# Substitutions in a nanobody against the ATP synthase epsilon subunit

The target is the epsilon subunit of the ATP synthase F1 subcomplex from Katanobacteria.

Target sequence: MKSNPITDHLEVTVRSRDKNYFTGRALSISSQNAKGPFDILPMHANFITLLTSNVTIKKETGEEQIVKIEKGVLRVMSGKVDVFVESLA

Starting nanobody, numbered sequentially along the chain: QVQLQESGGGLVQPGGSLRLSCAASGSTSSIFLMGWYRQAPGKQREQVATIFRSGSILYADSVKGRFTISRDNAKNTVYLQMNSLKPEDTAVYYCNAIWGRGLSDAAESWGQGTQVTVSS

The two are predicted to dock like this:
């Protein structure tokens, strides 16, 4: 028997200077960088990228939330996803 | 390709102040953000203050109103002015930078850390 890391969900925080857009569990995070669209799932390797499009959060309920952003930074570390929204203009 | 050098940590009494500095070198024009994290014994490393290239700033709720991040672009240096220090601010403080290595590729750099101890 192996201990499971957090493998059935992501722990997600999406926020800007002035607003917390989401904090909680998600099944996946989707967005785009300069190379194109990508998805983050619970077992995703550590990853840092510059976001060029909206962030879609697939919640544990199956509902999707779209956070509209111009620029931001996404960091994945051991099942935790932090999105730092730099804000619009 | 981005290197970070912290300074300014030390021992201070509750209510006191310290100013941390972090000088960046190397590919500094590629830096998108710099900032500070801290890690107390037995705790996870947590974000404290971040400043984007645009000038936007993000603070942890626990330090708002007490800590101020600022930047000197000529020296490629960010500062963390820490006022009204509390024992719970005791931690190793790490400078952090996220910088670009191409179209979509980014990397993270960390300093070696500087100890801040708040105790009587």
């Amino acid at each position: 028997m192996k201990s499971n890391p957090i493998t059935d969900h992501l722990e997600v925080t999406v926020r800007s200077r002035d607003k917390n857009y989401f904090t909680g569990r998600a099944l996946s995070i989707s967005s785009q960088n300069a190379k194109g669209p990508f998805d983050i799932l619970p077992m995703h390797a550590n990853f840092i990228t510059l976001l060029t499009s909206n962030v879609t959060i697939k919640k544990e309920t199956g509902e999707e939330q779209i956070v509209k952003i111009e620029k931001g930074v996404l960091r994945v570390m051991s099942g935790k996803v932090d999105v730092f929204v730099e804000s619009l203009a | 390709q981005v290197q970070l050098q912290e300074s300014g940590g030390g021992l201070v009494q509750p209510g006191g102040s310290l100013r941390l500095s972090c000088a960046a070198s190397g590919s500094t024009s590629s830096i998108f953000l710099m900032g500070w994290y801290r890690q107390a014994p037995g705790k996870q490393r947590e974000q404290v203050a971040t400043i984007f290239r645009s000038g936007s700033i993000l603070y942890a709720d626990s330090v708002k109103g007490r800590f101020t991040i600022s930047r000197d672009n000529a020296k490629n240096t960010v500062y963390l002015q820490m006022n009204s220090l509390k024992p719970e601010d005791t931690a190793v403080y790490y400078c952090n930078a996220i910088w670009g290595r191409g179209l979509s590729d980014a990397a993270e750099s960390w300093g070696q850390g500087t100890q801040v101890t708040v105790s009587s």

Every structure and outcome described here is a computed prediction, not an experimental measurement.

## Variant 1: I to T at position 57, L to F at position 58

Once these substitutions are in the starting sequence, affinity is predicted to be lower. In the binder's CDR2, I57 only grazes target R17, while L58 rests against target R15, R17 and F84. The variant cannot be placed reliably on the target, so its contacts are unknown. A rigid ring may fit poorly where leucine sat, but the two effects cannot be separated. The starting nanobody remains the working design.

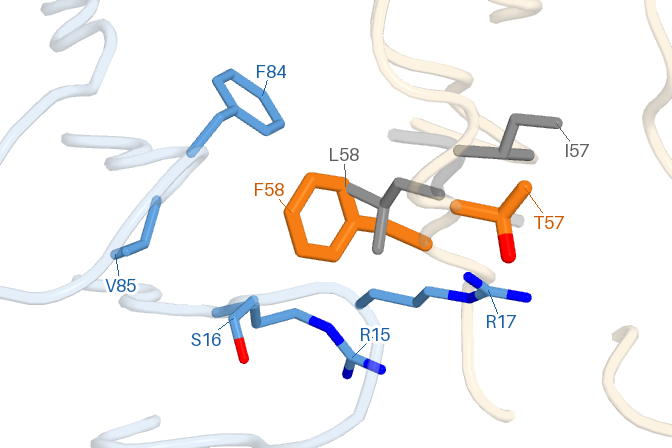
L to F at position 58 and I to T at position 57, with old side chains gray, new ones orange, and target residues, including R15, R17 and F84, blue. Each close-up shows one of several predicted models, with close polar atoms joined by dashes; the description keeps to bonds found in a majority of the models.

## Variant 2: F to Y at position 52, A to I at position 106

In silico, this variant's affinity declines relative to the working design. Binder F52, in CDR2, lies against target F84 and E86, and binder A106, in CDR3, meets target I48 and L50. No dependable model of the new complex emerges. Both substitutions add bulk at existing contacts, so crowding at either is possible.

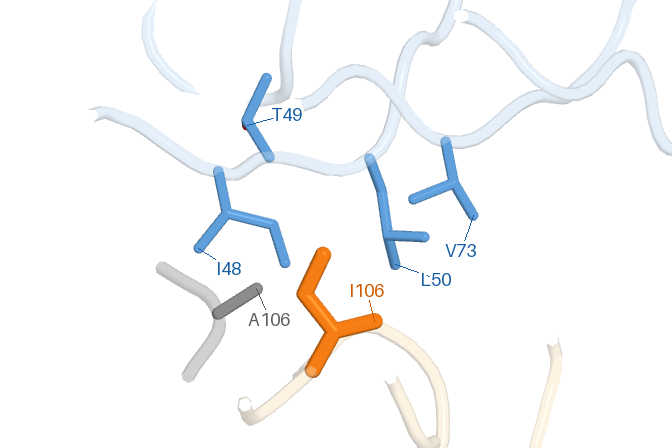
A to I at position 106, beside target I48, T49, L50 and V73.

## Variant 3: L to Q at position 58

Given this substitution, the nanobody is expected to bind the target worse. Leucine covers target F84 and lies alongside target R15 and R17, whereas glutamine's contacts are unresolved. The two side chains are similar in size, which suggests that the cost comes from putting a polar amide at a nonpolar contact.

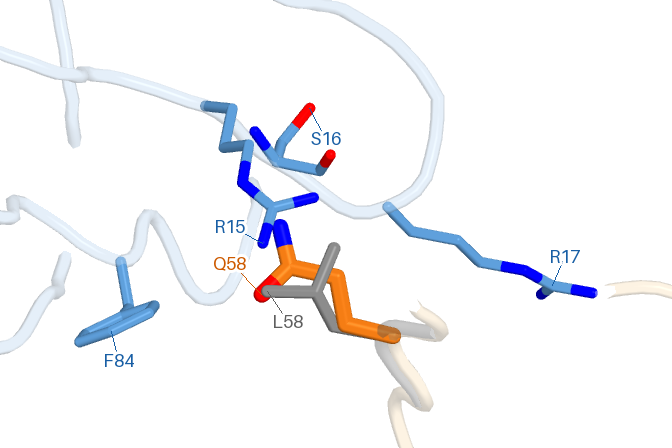
L to Q at position 58, overlaid on the working design's pose near target R15, R17 and F84.

## Variant 4: L to F at position 33, S to K at position 56, I to F at position 57

With these substitutions in place, predicted affinity is lower. Binder L33, in CDR1, sits against target V73, while binder S56 and I57 only brush target E86 and R17, respectively. The variant's binding geometry is uncertain. Phenylalanine may be too large beside target V73, though the CDR2 changes could also contribute.

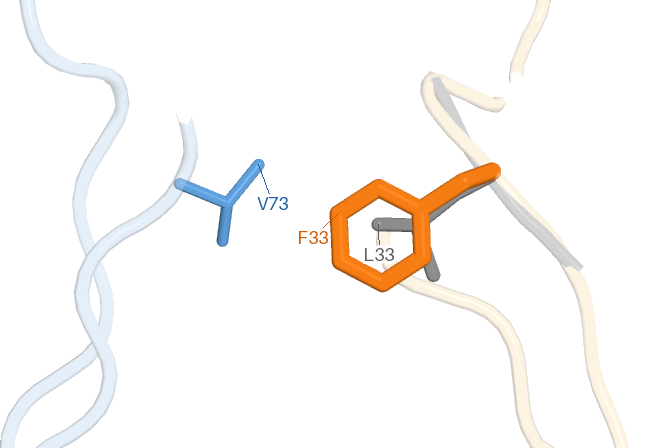
L to F at position 33, overlaid on the working design's pose beside target V73.

## Variant 5: F to W at position 52

The tryptophan variant's computed affinity falls below that of the working design. The original phenyl ring fits against target F84 and E86, and no reliable arrangement is found for its replacement. Since both are aromatic, the likely difficulty is the size or shape of the indole.

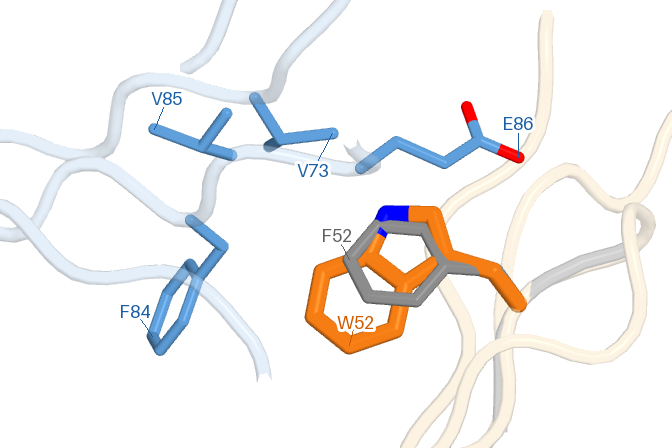
F to W at position 52, overlaid on the working design's pose among target V73, F84, V85 and E86.

## Variant 6: F to E at position 52, A to V at position 106, E to V at position 108

A nanobody carrying these changes is predicted to bind less well. Its contacts cannot be established, but the old ones suggest reasons. Glutamate at 52 would replace the ring against target F84 with a negative charge near target E86. Valine at 108 cannot keep the salt bridge from CDR3 to target R75, and valine at 106 adds bulk beside target I48. No single cause is isolated.

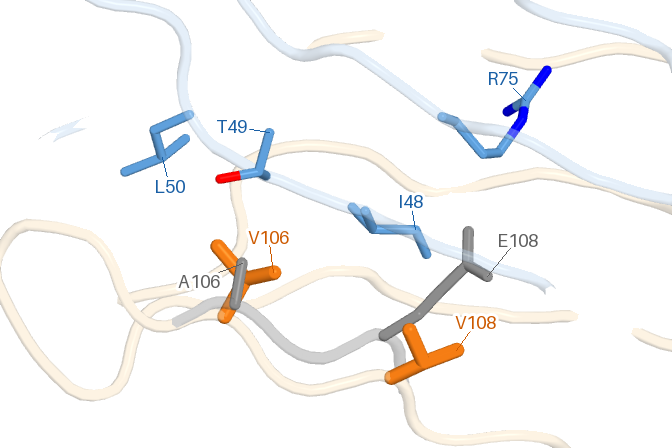
A to V at position 106 and E to V at position 108, near target I48, L50 and R75.

## Variant 7: L to Y at position 33

Once tyrosine occupies position 33, affinity is expected to drop. Leucine makes a simple aliphatic contact with target V73, while the variant yields no trustworthy complex. Together with variant 4, this suggests that the site has little room for an aromatic ring.

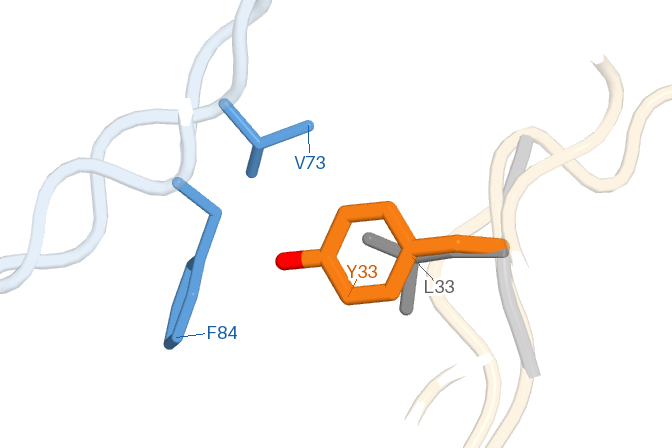
L to Y at position 33, overlaid on the working design's pose near target V73 and F84.

## Variant 8: S to N at position 56, A to P at position 106

In silico, this variant's affinity is about level with the working design's. Binder N56 hydrogen-bonds to the backbone of target E86, a residue that serine hardly reached. Binder P106 keeps the contact with target I48 and exchanges target L50 for T49.

Elsewhere, binder Q47 meets target F84 and binder D61 forms a salt bridge with target R15, although binder K64 brings a like charge near that arginine. Binder L103 and S104 lose their packing against the target's N33–A34 loop. Gains and losses plausibly cancel, and the substitutions are not carried forward.

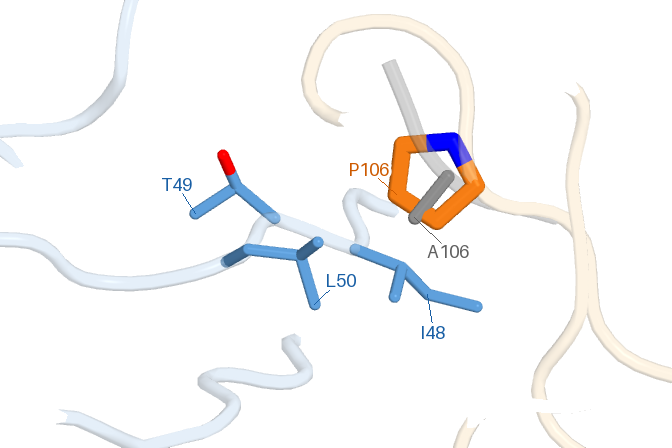
A to P at position 106, beside target I48, T49 and L50.

## Variant 9: S to L at position 104

If the binder is given leucine here, it is predicted to bind worse. In CDR3, S104 nestles against target N33 and A34 and makes a backbone hydrogen bond to target T49. The variant has no well-defined placement, but a bulky side chain may keep CDR3 from approaching this loop closely.

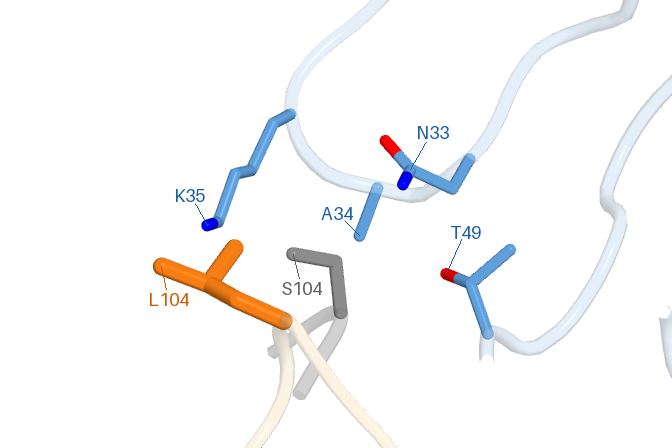
S to L at position 104, near target N33, A34, K35 and T49.

## Variant 10: L to D at position 33, F to W at position 52

With this pair in the sequence, modelled affinity is lower. What becomes of the old contacts with target V73, F84 and E86 is unresolved. Tryptophan at 52 is already unfavorable alone. Aspartate may add the cost of burying a charge against target V73, though its share is unknown.

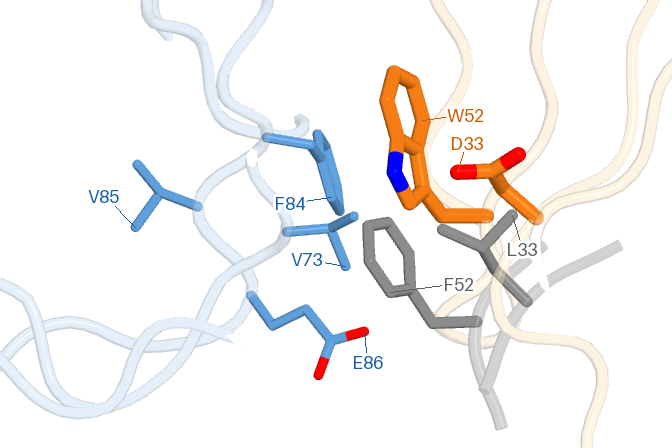
F to W at position 52 and L to D at position 33, near target V73, F84 and E86.

## Variant 11: S to T at position 56, I to T at position 57

The computed affinity of this variant improves over the working design. Like the residues they replace, binder T56 and T57 only skim target E86 and R17, and binder A106 loses its contact with target L50. These contacts do not explain the gain. The variant becomes the working design.

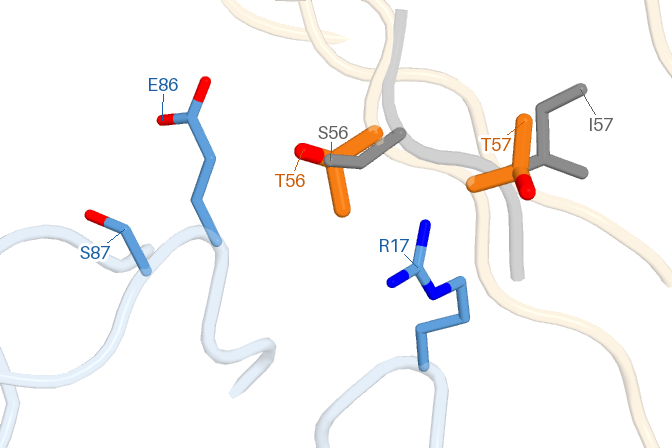
S to T at position 56 and I to T at position 57, near target R17, E86 and S87.

## Variant 12: F to Y at position 32, L to I at position 58, L to D at position 103

Given these substitutions, the nanobody is expected to bind better. In CDR1, Y32 preserves the ring contact with target L50. At binder position 58, contacts shift from target S16, R17 and F84 to R15, S16 and F84. In CDR3, D103 gives up leucine's contact with target A34 and lies just within reach of target L50.

In the binder's framework, Q47 trades its hydrogen bond to target R15 for contact with target F84, and D61 gains a salt bridge to that arginine. Isoleucine may permit this rearrangement while keeping the site nonpolar, but credit belongs to the set. All three substitutions enter the working design.

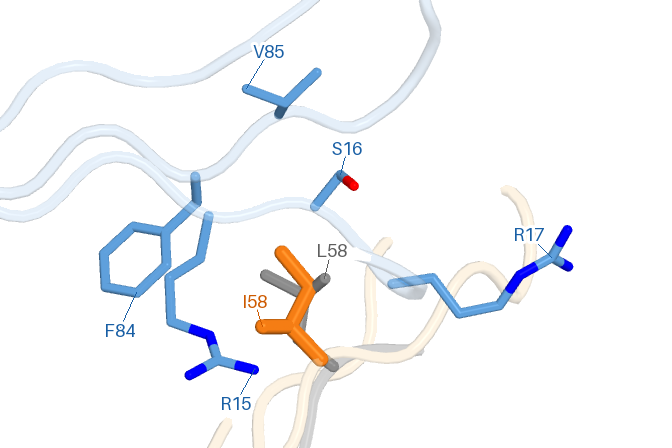
L to I at position 58, among target R15, S16, R17 and F84.

## Variant 13: S to P at position 104

Once proline is at position 104, predicted affinity is higher. In the working design, serine contacts target N33 and makes a backbone hydrogen bond to target T49. Proline keeps both, extends the packing to target A34 and K35, and adds a backbone-to-backbone hydrogen bond with target L50. Its compact ring probably supplies nonpolar surface and steadies CDR3, where the longer leucine of variant 9 may not fit. Proline is carried forward.

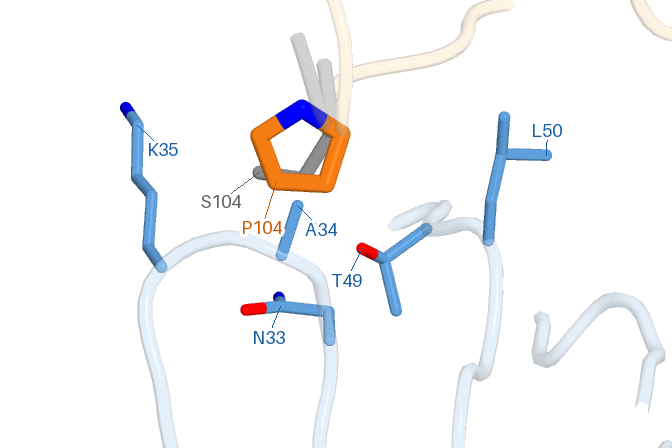
S to P at position 104, with target N33, A34, K35, T49 and L50.

## Variant 14: I to T at position 58, Y to Q at position 59

In silico, affinity declines relative to the working design. Binder T58 retains only target S16, losing isoleucine's contacts with target R15 and F84. The backbone hydrogen bond from binder position 59 to target R15 fades to a marginal contact.

Binder L33 and T50 now reach target F84, and binder K64 no longer lies close to target R15, but these changes apparently do not compensate. As in variant 3, a polar residue at 58 may be costly, although position 59 could matter too. Neither substitution is kept.

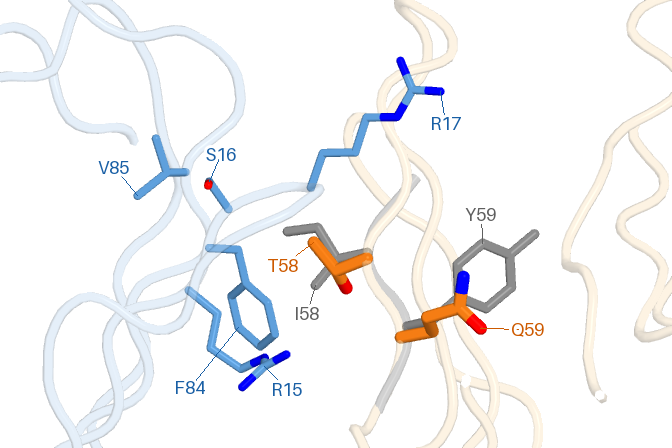
I to T at position 58 and Y to Q at position 59, near target R15, S16 and F84.

## Variant 15: T to V at position 28, G to L at position 100, P to S at position 104

A binder with these changes is predicted to hold the target less tightly. Position 28, in CDR1, makes no lasting contact either way. In CDR3, L100 gains a contact with target L50, but S104 loses target A34 and K35 and the backbone bond with target L50.

Binder A106 also loses its backbone bond with target I48, and binder F52 parts from target V85, while binder Y32 gains packing against target V73 and a hydrogen bond to target E86. Given variant 13, removing proline is the likeliest cause. The working design stands.

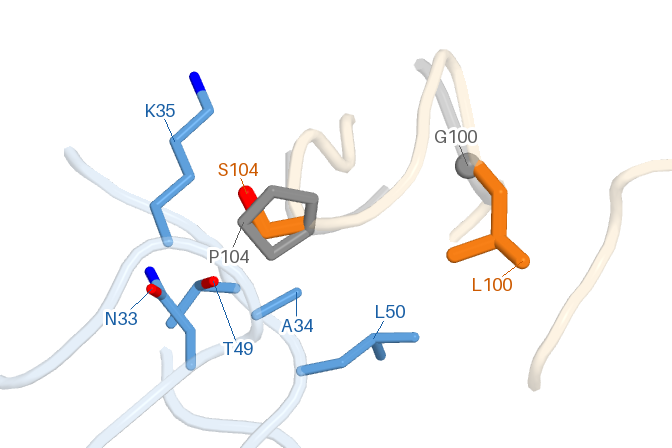
P to S at position 104 and G to L at position 100, near target N33, A34, K35, T49 and L50.

## Variant 16: F to R at position 52, Y to M at position 59, I to Y at position 98

With these substitutions, affinity is predicted to be far lower. In the working design, binder F52 lies against target F84, V85 and E86, binder Y59 makes a backbone hydrogen bond to target R15, and I98 in CDR3 spans target I48 and V73. The variant gives no credible binding geometry. A charge at 52 and a large ring at 98 may disrupt neighboring hydrophobic contacts at once, though the individual effects are unknown. The set is not adopted.

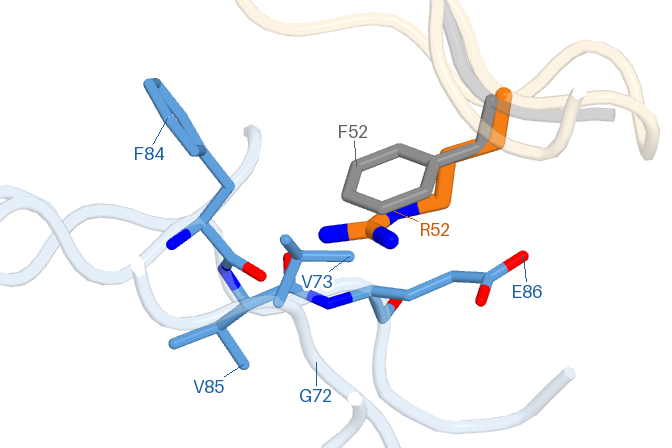
F to R at position 52, overlaid on the working design's pose near target V73, F84, V85 and E86.

## The resulting design

The best design overall is variant 13, with predicted binding far better than that of the starting nanobody. Its new residues are Y32, T56, T57, I58, D103 and P104.

Final sequence: QVQLQESGGGLVQPGGSLRLSCAASGSTSSIYLMGWYRQAPGKQREQVATIFRSGTTIYADSVKGRFTISRDNAKNTVYLQMNSLKPEDTAVYYCNAIWGRGDPDAAESWGQGTQVTVSS

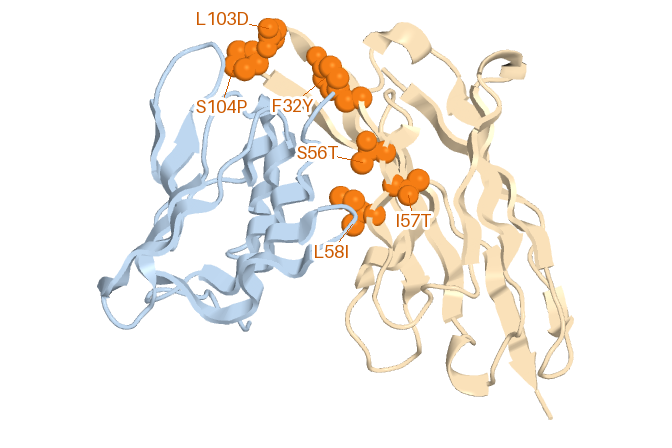
The whole final complex, with the target pale blue, the binder pale orange, and side chains that differ from the start as orange spheres.

## What this target wants from a binder

The predictions favor closely sized hydrophobic side chains over the target's strands: binder L33 against target V73, binder F52 against target F84 to E86, binder I98 across target I48 and V73, and isoleucine or leucine at 58 beside target F84. An aromatic ring at 32 covers target L50. At 104, proline is preferred to serine, and serine to leucine. Binder P104 fits the target's N33–K35 loop and, with binder A106, pairs the CDR3 backbone with the target's I48–L50 strand.

Polar contacts complete the modelled interface. Binder Y37 and E108 engage target R75, binder S54 bonds to target E86, and binder D61 and the Y59 backbone hold target R15, though none of these positions is tested alone.

The clearest substitutions to avoid are tyrosine at 33, tryptophan at 52, glutamine at 58 and leucine at 104, each of which lowers predicted affinity by itself. Charges at 33 or 52, a large ring at 98 and loss of the acid at 108 also look unfavorable, but that evidence comes only from combined substitutions.